# Minibinder design against the ribosomal protein eL8/eL30/eS12/Gadd45 domain-containing protein

Target sequence: MGKIKHESDSIKQESGDTSVKGETVDELSYEEKVANCNEISKPMASKKLAKKCYKLVKKAMKQKSFARCGLKDVQKRIRKGETGIVVFAGDIWPLEIMCHLPIVCEDKDIPYVYVPSRKDLGAAMGVKRGCLTVLIRPHDEYKDSYSELHEEIKHLGVAL

Starting binder, the first reference: QSIEEIKRLFEKIDGYYRIYGRHFFEYFKENAKNEDEKKELLRILLRILKRYRKIKIKNEKDEEILEEIIRLIEYKISQ

All structures and binding effects here were computed rather than measured, and may be mistaken.

## 1. Position 48

The first variant had phenylalanine in place of binder Ile48, a helix 3 residue resting against the target's Pro102 and Ile103. The result was a large predicted gain, and this became the reference. The ring kept both contacts and also reached target Glu106, while binder Arg51 lost its salt bridge to Glu106 and its hydrogen bond to target Tyr112. Fuller coverage of this partly hydrophobic helix probably outweighed those polar links.

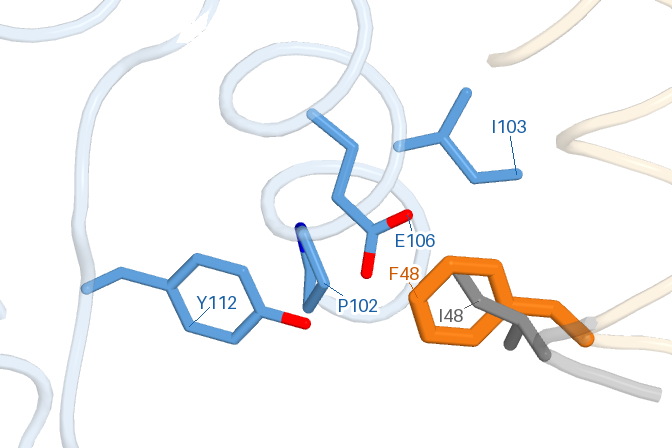
Phenylalanine (orange) in place of binder Ile48 (gray), with target Pro102, Ile103, Glu106 and Tyr112 (blue). Dashes in these pictures mark polar contacts in a single prediction; the text goes by what most predictions agree on, which may be fewer bonds.

## 2. Positions 12, 37 and 50

The binder received asparagine in place of Lys12 in helix 1, plus glutamine in place of Glu37 and arginine in place of Lys50 in helix 3. None of the original residues touched the target consistently. The combination was predicted to be damaging. The replacements made no lasting contacts either, leaving the loss unexplained.

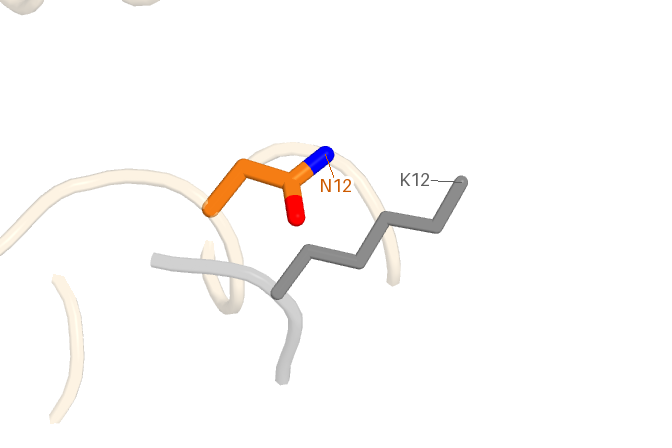
Asparagine in place of binder Lys12, with no target residue near enough to show.

## 3. Positions 24, 30 and 41

This variant put proline in place of Phe24, arginine in place of Glu30 and phenylalanine in place of Leu41. These binder residues had met target Ile103, Arg79 (through a salt bridge) and Asp107, respectively. A large predicted loss followed, and the binder could not be placed reliably. Proline may have disrupted helix 2, and arginine may have repelled target Arg79.

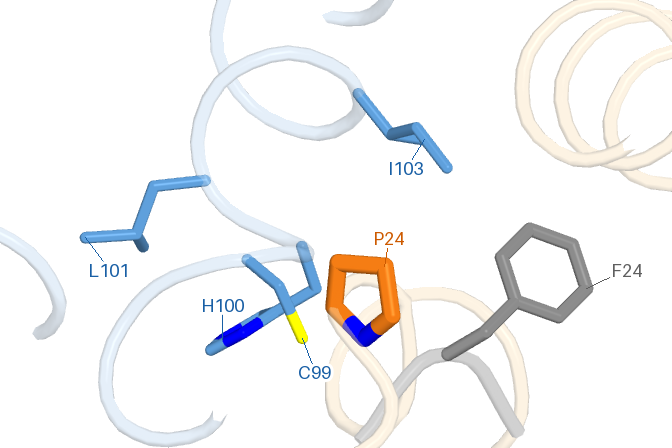
Proline in place of binder Phe24, overlaid on the reference pose near target Cys99, His100, Leu101 and Ile103.

## 4. Position 20

Phenylalanine in place of binder Tyr20 removed a hydroxyl from a helix 2 residue lying against target Cys99, His100 and Ile103. This gave a predicted loss. All three contacts survived; elsewhere, binder Tyr16 reached target Ile40 and binder Arg51 left target Leu160. These changes offered no clear explanation.

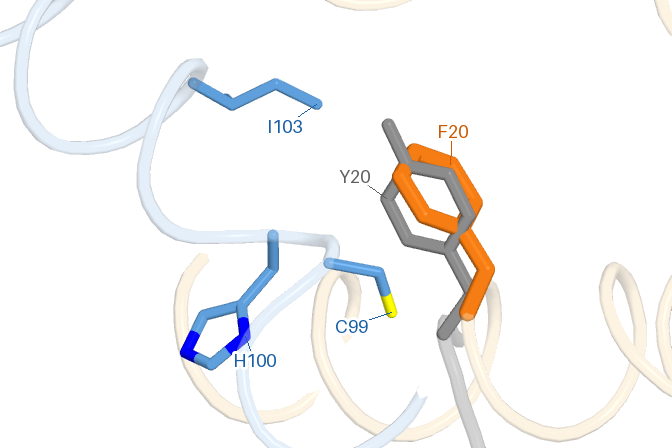
Phenylalanine in place of binder Tyr20, beside target Cys99, His100 and Ile103.

## 5. Positions 20, 30 and 31

Binder helix 2 took isoleucine in place of Tyr20, aspartate in place of Glu30 and threonine in place of Asn31. The tyrosine had touched target Cys99, His100 and Ile103, the glutamate had paired with target Arg79, and the asparagine had hydrogen-bonded to target Lys108. The set was predicted to be strongly damaging. The salt bridge persisted, but isoleucine missed His100, and threonine lost the hydrogen bond and only grazed target Asp107. Shorter reach may have been responsible.

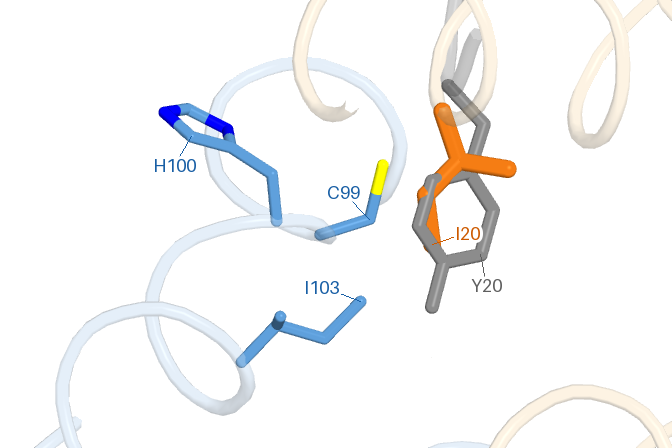
Isoleucine in place of binder Tyr20, with target Cys99, His100 and Ile103.

## 6. Position 56

Leucine went in place of binder Lys56, a loop residue that only brushed target Leu95. The predicted loss was large. Leucine settled against target Ile40, so the contacts alone did not account for it. This loop position may be better suited to a flexible, charged side chain.

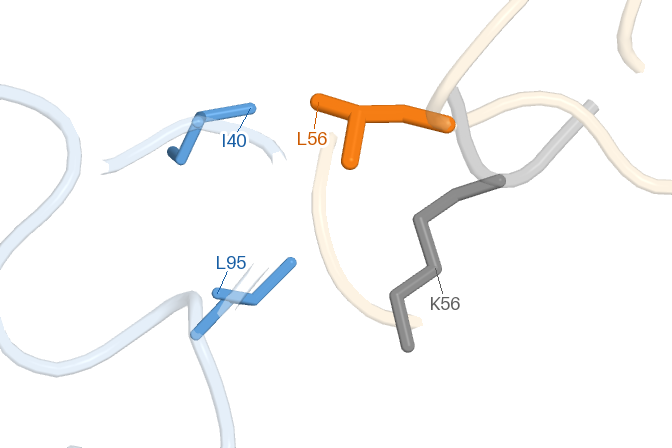
Leucine in place of binder Lys56, near target Ile40 and Leu95.

## 7. Positions 47, 48 and 55

Binder helix 3 carried leucine in place of Arg47, alanine in place of Phe48 and valine in place of Ile55. The arginine had formed a salt bridge with target Glu106, the ring had covered target Pro102, Ile103 and Glu106, and the isoleucine had touched target Glu39. Together the mutations brought a large predicted loss.

The binder shifted, with leucine on target Ile103, alanine on target Cys99 and valine on target Glu39 and Ile40. New salt bridges formed elsewhere, but helix 2 lost contacts. Removing the ring plausibly undermined the packing, although that mutation was not tested alone.

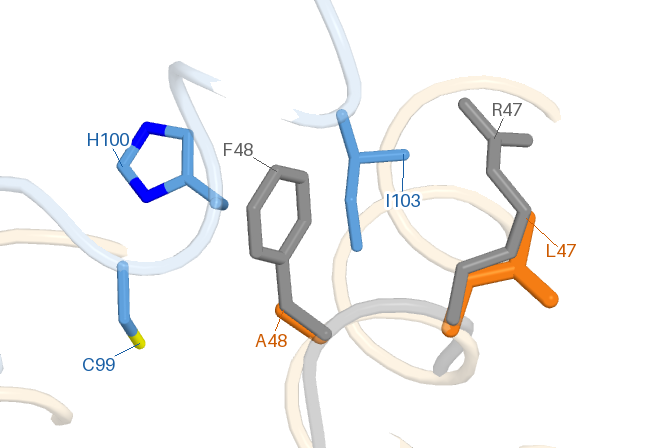
Alanine in place of binder Phe48 and leucine in place of Arg47, with the reference overlaid on the variant's pose near target Cys99, His100 and Ile103.

## 8. Position 51

Tryptophan was tried in place of binder Arg51, which lay against target Leu160 from helix 3. It was predicted to be tolerated, with little change, and the reference stayed. The ring lay on target Ile40 and Lys42 instead, perhaps trading one peripheral patch for another of similar value.

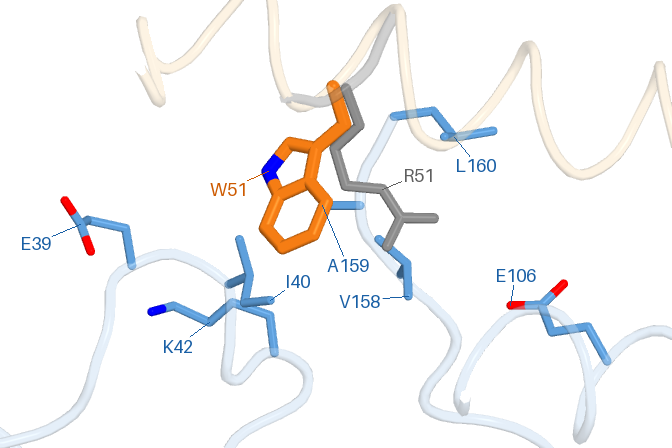
Tryptophan in place of binder Arg51, among target residues including Ile40, Lys42, Glu106 and Leu160.

## 9. Positions 27, 44 and 55

The binder mutations were isoleucine in place of Tyr27, lysine in place of Ile44 and lysine in place of Ile55. The tyrosine had touched target Val104 and hydrogen-bonded to target Asp107; position 44 had met target Ile103, Glu106 and Asp107, and position 55 target Glu39. The variant was predicted to be severely damaging, and no dependable binding arrangement emerged. Burying a charge beside Ile103 was one possible cause.

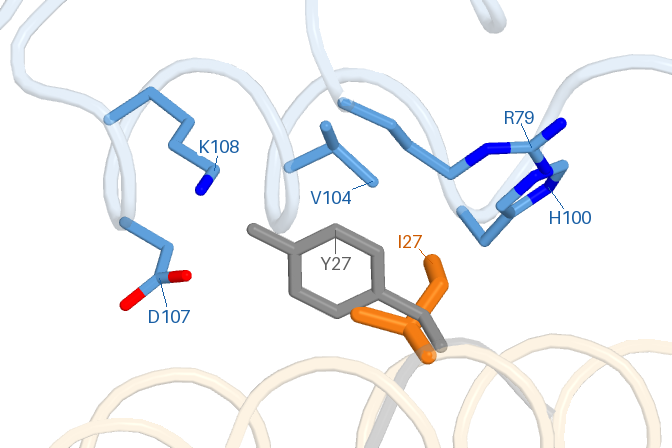
Isoleucine in place of binder Tyr27, overlaid on the reference pose near target Val104, Asp107 and Lys108.

## 10. Position 55

Lysine in place of binder Ile55, the helix 3 neighbor of target Glu39, was next tested alone. It produced a large predicted loss. Lysine still touched Glu39 but formed no salt bridge, suggesting that nonpolar packing mattered more here than an opposite charge.

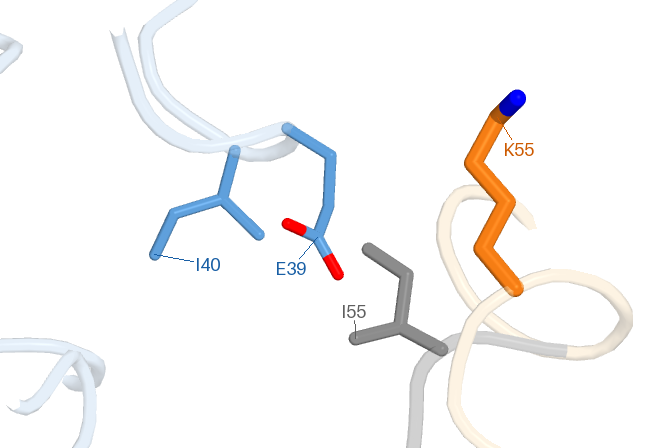
Lysine in place of binder Ile55, beside target Glu39 and Ile40.

## 11. Positions 16, 37 and 40

This binder combined phenylalanine in place of Tyr16, glutamine in place of Glu37 and lysine in place of Glu40. The helix 2 tyrosine had touched target Leu95, Glu96 and Cys99, while neither helix 3 glutamate had a regular target partner. The variant was predicted to be advantageous, and all three mutations entered the reference.

Phenylalanine kept the old contacts and added target Ile40. Lysine formed a salt bridge with target Asp107 and a hydrogen bond to its backbone, while glutamine stayed unengaged. Better hydrophobic packing and a positive charge beside an acidic patch could both have helped, but neither was isolated.

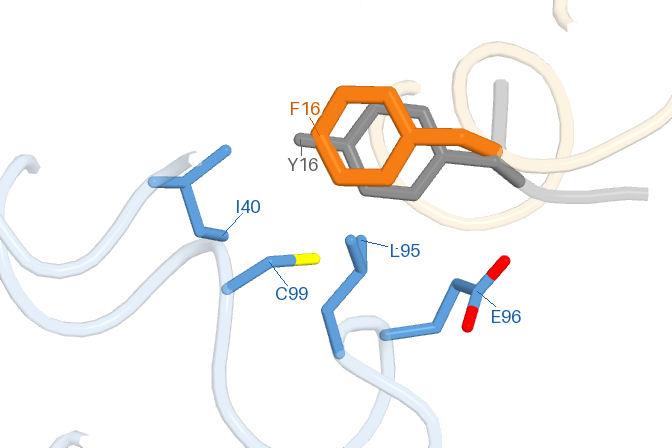
Phenylalanine in place of binder Tyr16, with target Ile40, Leu95, Glu96 and Cys99.

## 12. Positions 19, 48 and 57

Arginine in place of binder Ile19 came with isoleucine in place of Phe48 and methionine in place of loop residue Ile57. Their target partners had been, in order, Glu96, the patch of Pro102, Ile103 and Glu106, and Ile40. A large predicted loss resulted. Arginine touched Glu96 without a salt bridge, methionine lost Ile40, and position 48 lost Glu106. Binder Arg51 regained its original polar links, which again seemed a poor substitute for the ring.

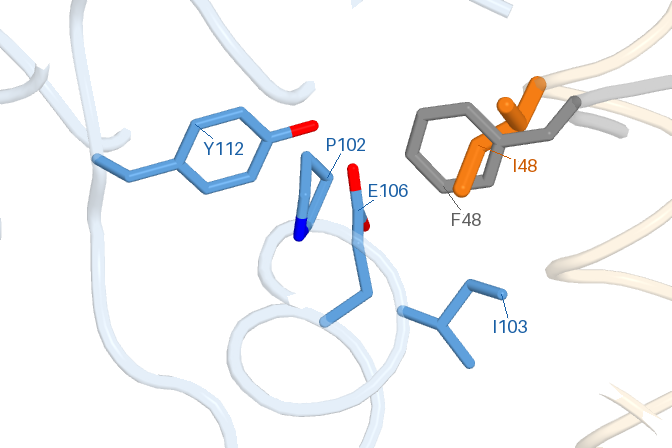
Isoleucine in place of binder Phe48, with target Pro102, Ile103, Glu106 and Tyr112.

## 13. Positions 20, 50 and 58

Here the binder had leucine in place of Tyr20, arginine in place of Lys50 and glutamate in place of Lys58. Only the tyrosine had consistently touched the target, at Cys99 and Ile103. The set was predicted to be roughly neutral and was not kept. Leucine met target Cys99 and His100, and binder Tyr52 gained a hydrogen bond to the Cys99 backbone. That may have compensated; tyrosine at position 20 appeared dispensable in this setting.

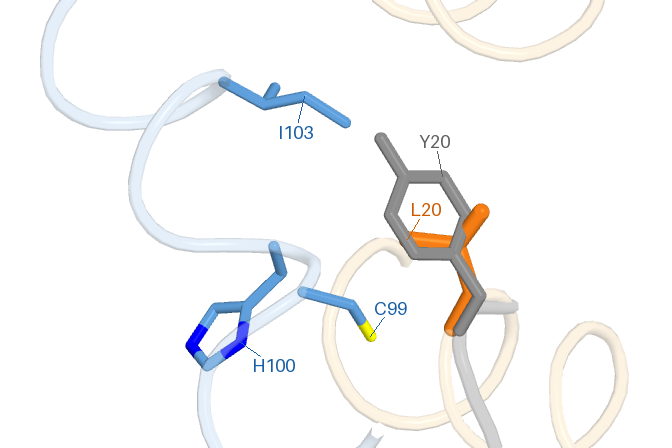
Leucine in place of binder Tyr20, beside target Cys99, His100 and Ile103.

## 14. Positions 20, 27 and 48

Phenylalanine went in place of both binder Tyr20 and Tyr27, and leucine in place of Phe48. On the target, the first had touched Cys99 and Ile103, the second Val104 and Asp107, and the third Pro102, Ile103 and Glu106. The outcome was a predicted loss. Position 20 lost Cys99, position 27 gained Ile103 but gave up its hydrogen bond to Asp107, and leucine fell short of Glu106. Any of these could have contributed.

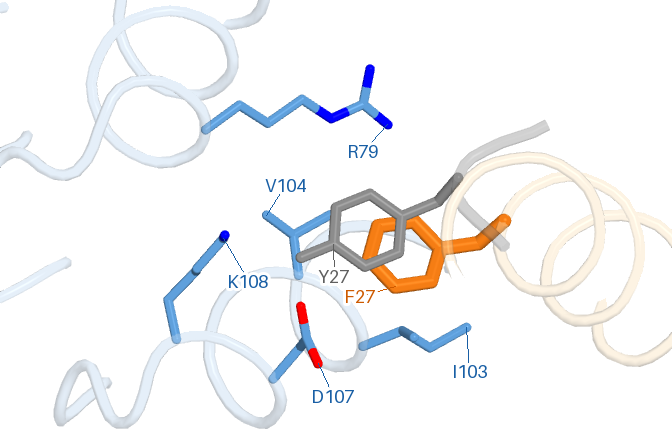
Phenylalanine in place of binder Tyr27, near target Ile103, Val104 and Asp107.

## 15. Positions 15, 47 and 52

The binder took serine in place of Gly15, methionine in place of Arg47 and phenylalanine in place of Tyr52. The loop glycine had lacked a target partner, the arginine had paired with target Glu106, and the tyrosine had rested on target Ile40. These mutations were predicted to be tolerated, without a gain, and the reference stood. Serine skimmed target Glu96, methionine lay along Glu106 and phenylalanine kept Ile40, suggesting that the salt bridge and hydroxyl were replaceable.

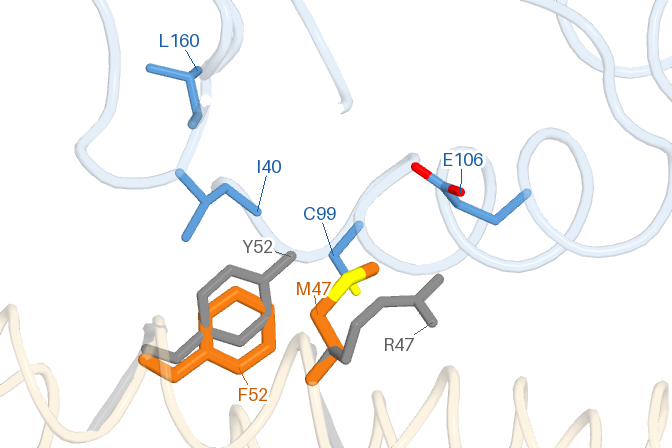
Methionine in place of binder Arg47 and phenylalanine in place of Tyr52, with target Ile40, Cys99, Glu106 and Leu160.

## 16. Positions 27, 31 and 41

This variant had lysine in place of binder Tyr27, tyrosine in place of Asn31 and asparagine in place of Leu41. The original tyrosine had engaged target Val104 and Asp107, the asparagine had brushed target Asp107 and Lys108, and the leucine had leaned on Asp107. The predicted loss was large, and the binder's placement became uncertain. Losing aromatic and aliphatic packing around Asp107 was a plausible cause.

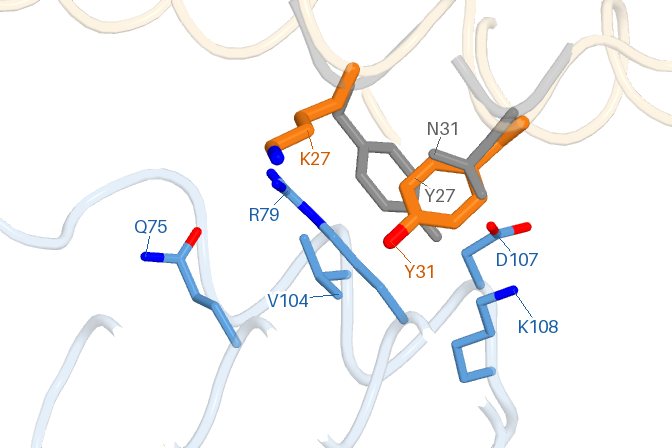
Lysine in place of binder Tyr27 and tyrosine in place of Asn31, overlaid on the reference pose near target Val104, Asp107 and Lys108.

## 17. Positions 16, 41 and 44

Methionine in place of binder Phe16 was combined with isoleucine in place of Leu41 and tyrosine in place of Ile44. On the target, the first had covered Ile40, Leu95, Glu96 and Cys99, the second Asp107, and the third Ile103, Glu106 and Asp107. This was predicted to be highly damaging.

Methionine kept only Glu96, and isoleucine made just glancing contacts. Tyrosine retained its position's partners, but the binder moved and its Phe48 left target Pro102 and Ile103. The bulkier tyrosine may have wedged the surfaces apart.

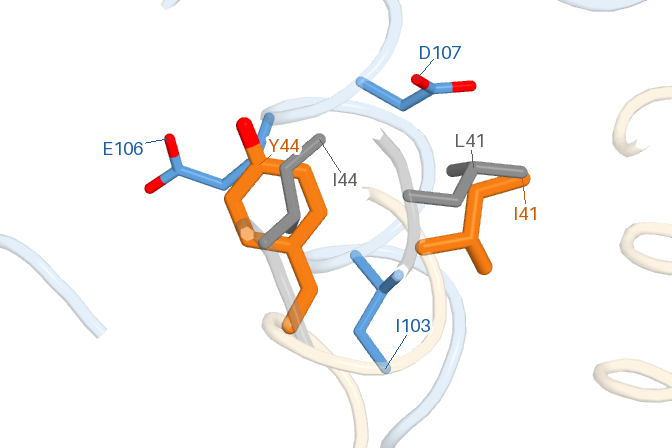
Tyrosine in place of binder Ile44 and isoleucine in place of Leu41, with target Ile103, Glu106 and Asp107.

## 18. Positions 27, 40 and 48

The binder carried leucine in place of Tyr27, arginine in place of Lys40 and leucine in place of Phe48. The first two had made polar bonds to target Asp107, and the third had spanned target Pro102, Ile103 and Glu106. The variant showed a large predicted loss. Arginine formed salt bridges with target Asp107 and Asp109, but position 27 lost Asp107 and position 48 lost Glu106. Extra polar bonds apparently could not make up for the two rings.

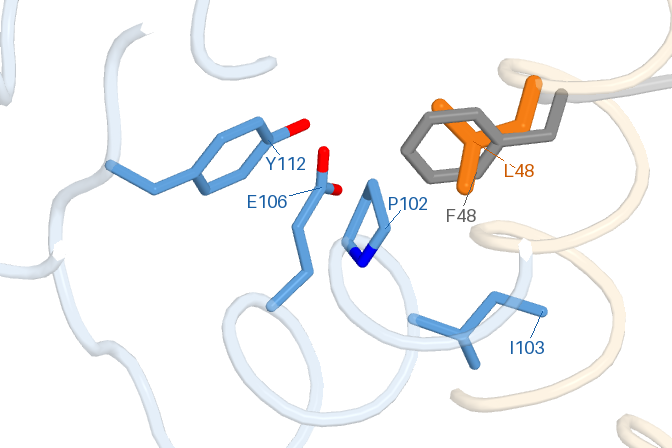
Leucine in place of binder Phe48, with target Pro102, Ile103, Glu106 and Tyr112.

## 19. Positions 23, 41 and 51

Leucine in place of binder His23 accompanied arginine in place of Leu41 and methionine in place of Arg51. These had touched target His100, Asp107 and Leu160, respectively. The combination was predicted to be very damaging.

In a shifted arrangement, leucine met target Cys99 and His100, and methionine moved to the target loops around Ile40 and Leu95. Arginine touched target Ile103 and paired with Asp107, while binder Lys40 lost that salt bridge. The two positive side chains may have competed for one partner.

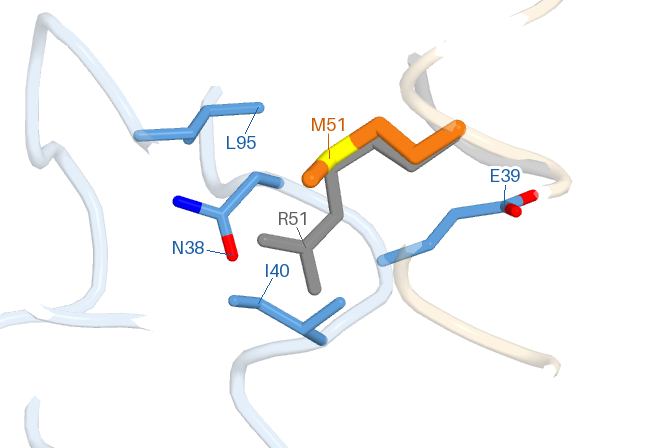
Methionine in place of binder Arg51, with the reference overlaid on the variant's pose near target Asn38, Glu39, Ile40 and Leu95.

## Final design and target preferences

The best design was variant 11, with binder Phe16, Gln37, Lys40 and Phe48. It had a confidently modelled interface and a large predicted gain over the start.

Final sequence: QSIEEIKRLFEKIDGFYRIYGRHFFEYFKENAKNEDQKKKLLRILLRFLKRYRKIKIKNEKDEEILEEIIRLIEYKISQ

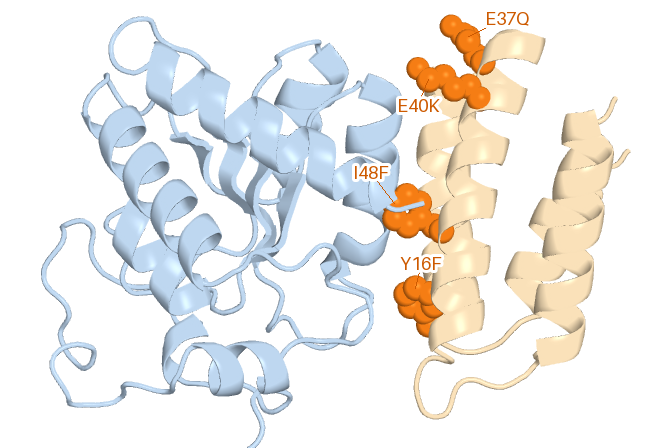
The final complex, with the target pale blue, the binder pale orange and side chains that differ from the start as orange spheres.

The predictions favored a hydrophobic face on binder helices 2 and 3, covering the target helix from Cys99 to Asp107. The clearest preference was for phenylalanine at binder position 48, over target Pro102, Ile103 and Glu106. Combined mutations also pointed to aromatic residues at binder positions 16 and 27, aliphatic ones at 41 and 44, and lysine at 40 beside target Asp107. Single mutations favored tyrosine over phenylalanine at 20, isoleucine over lysine at 55, and lysine over leucine at 56. Binder positions 47, 51 and 52 allowed some variation, and leucine was tolerated at 20 in one combination.

The predictions argued against shrinking the rings at binder positions 27 and 48 or putting lysine at 55 and, less certainly, against proline in helix 2 or positive charges at 41 and 44. Added salt bridges did not rescue variants that gave up central packing.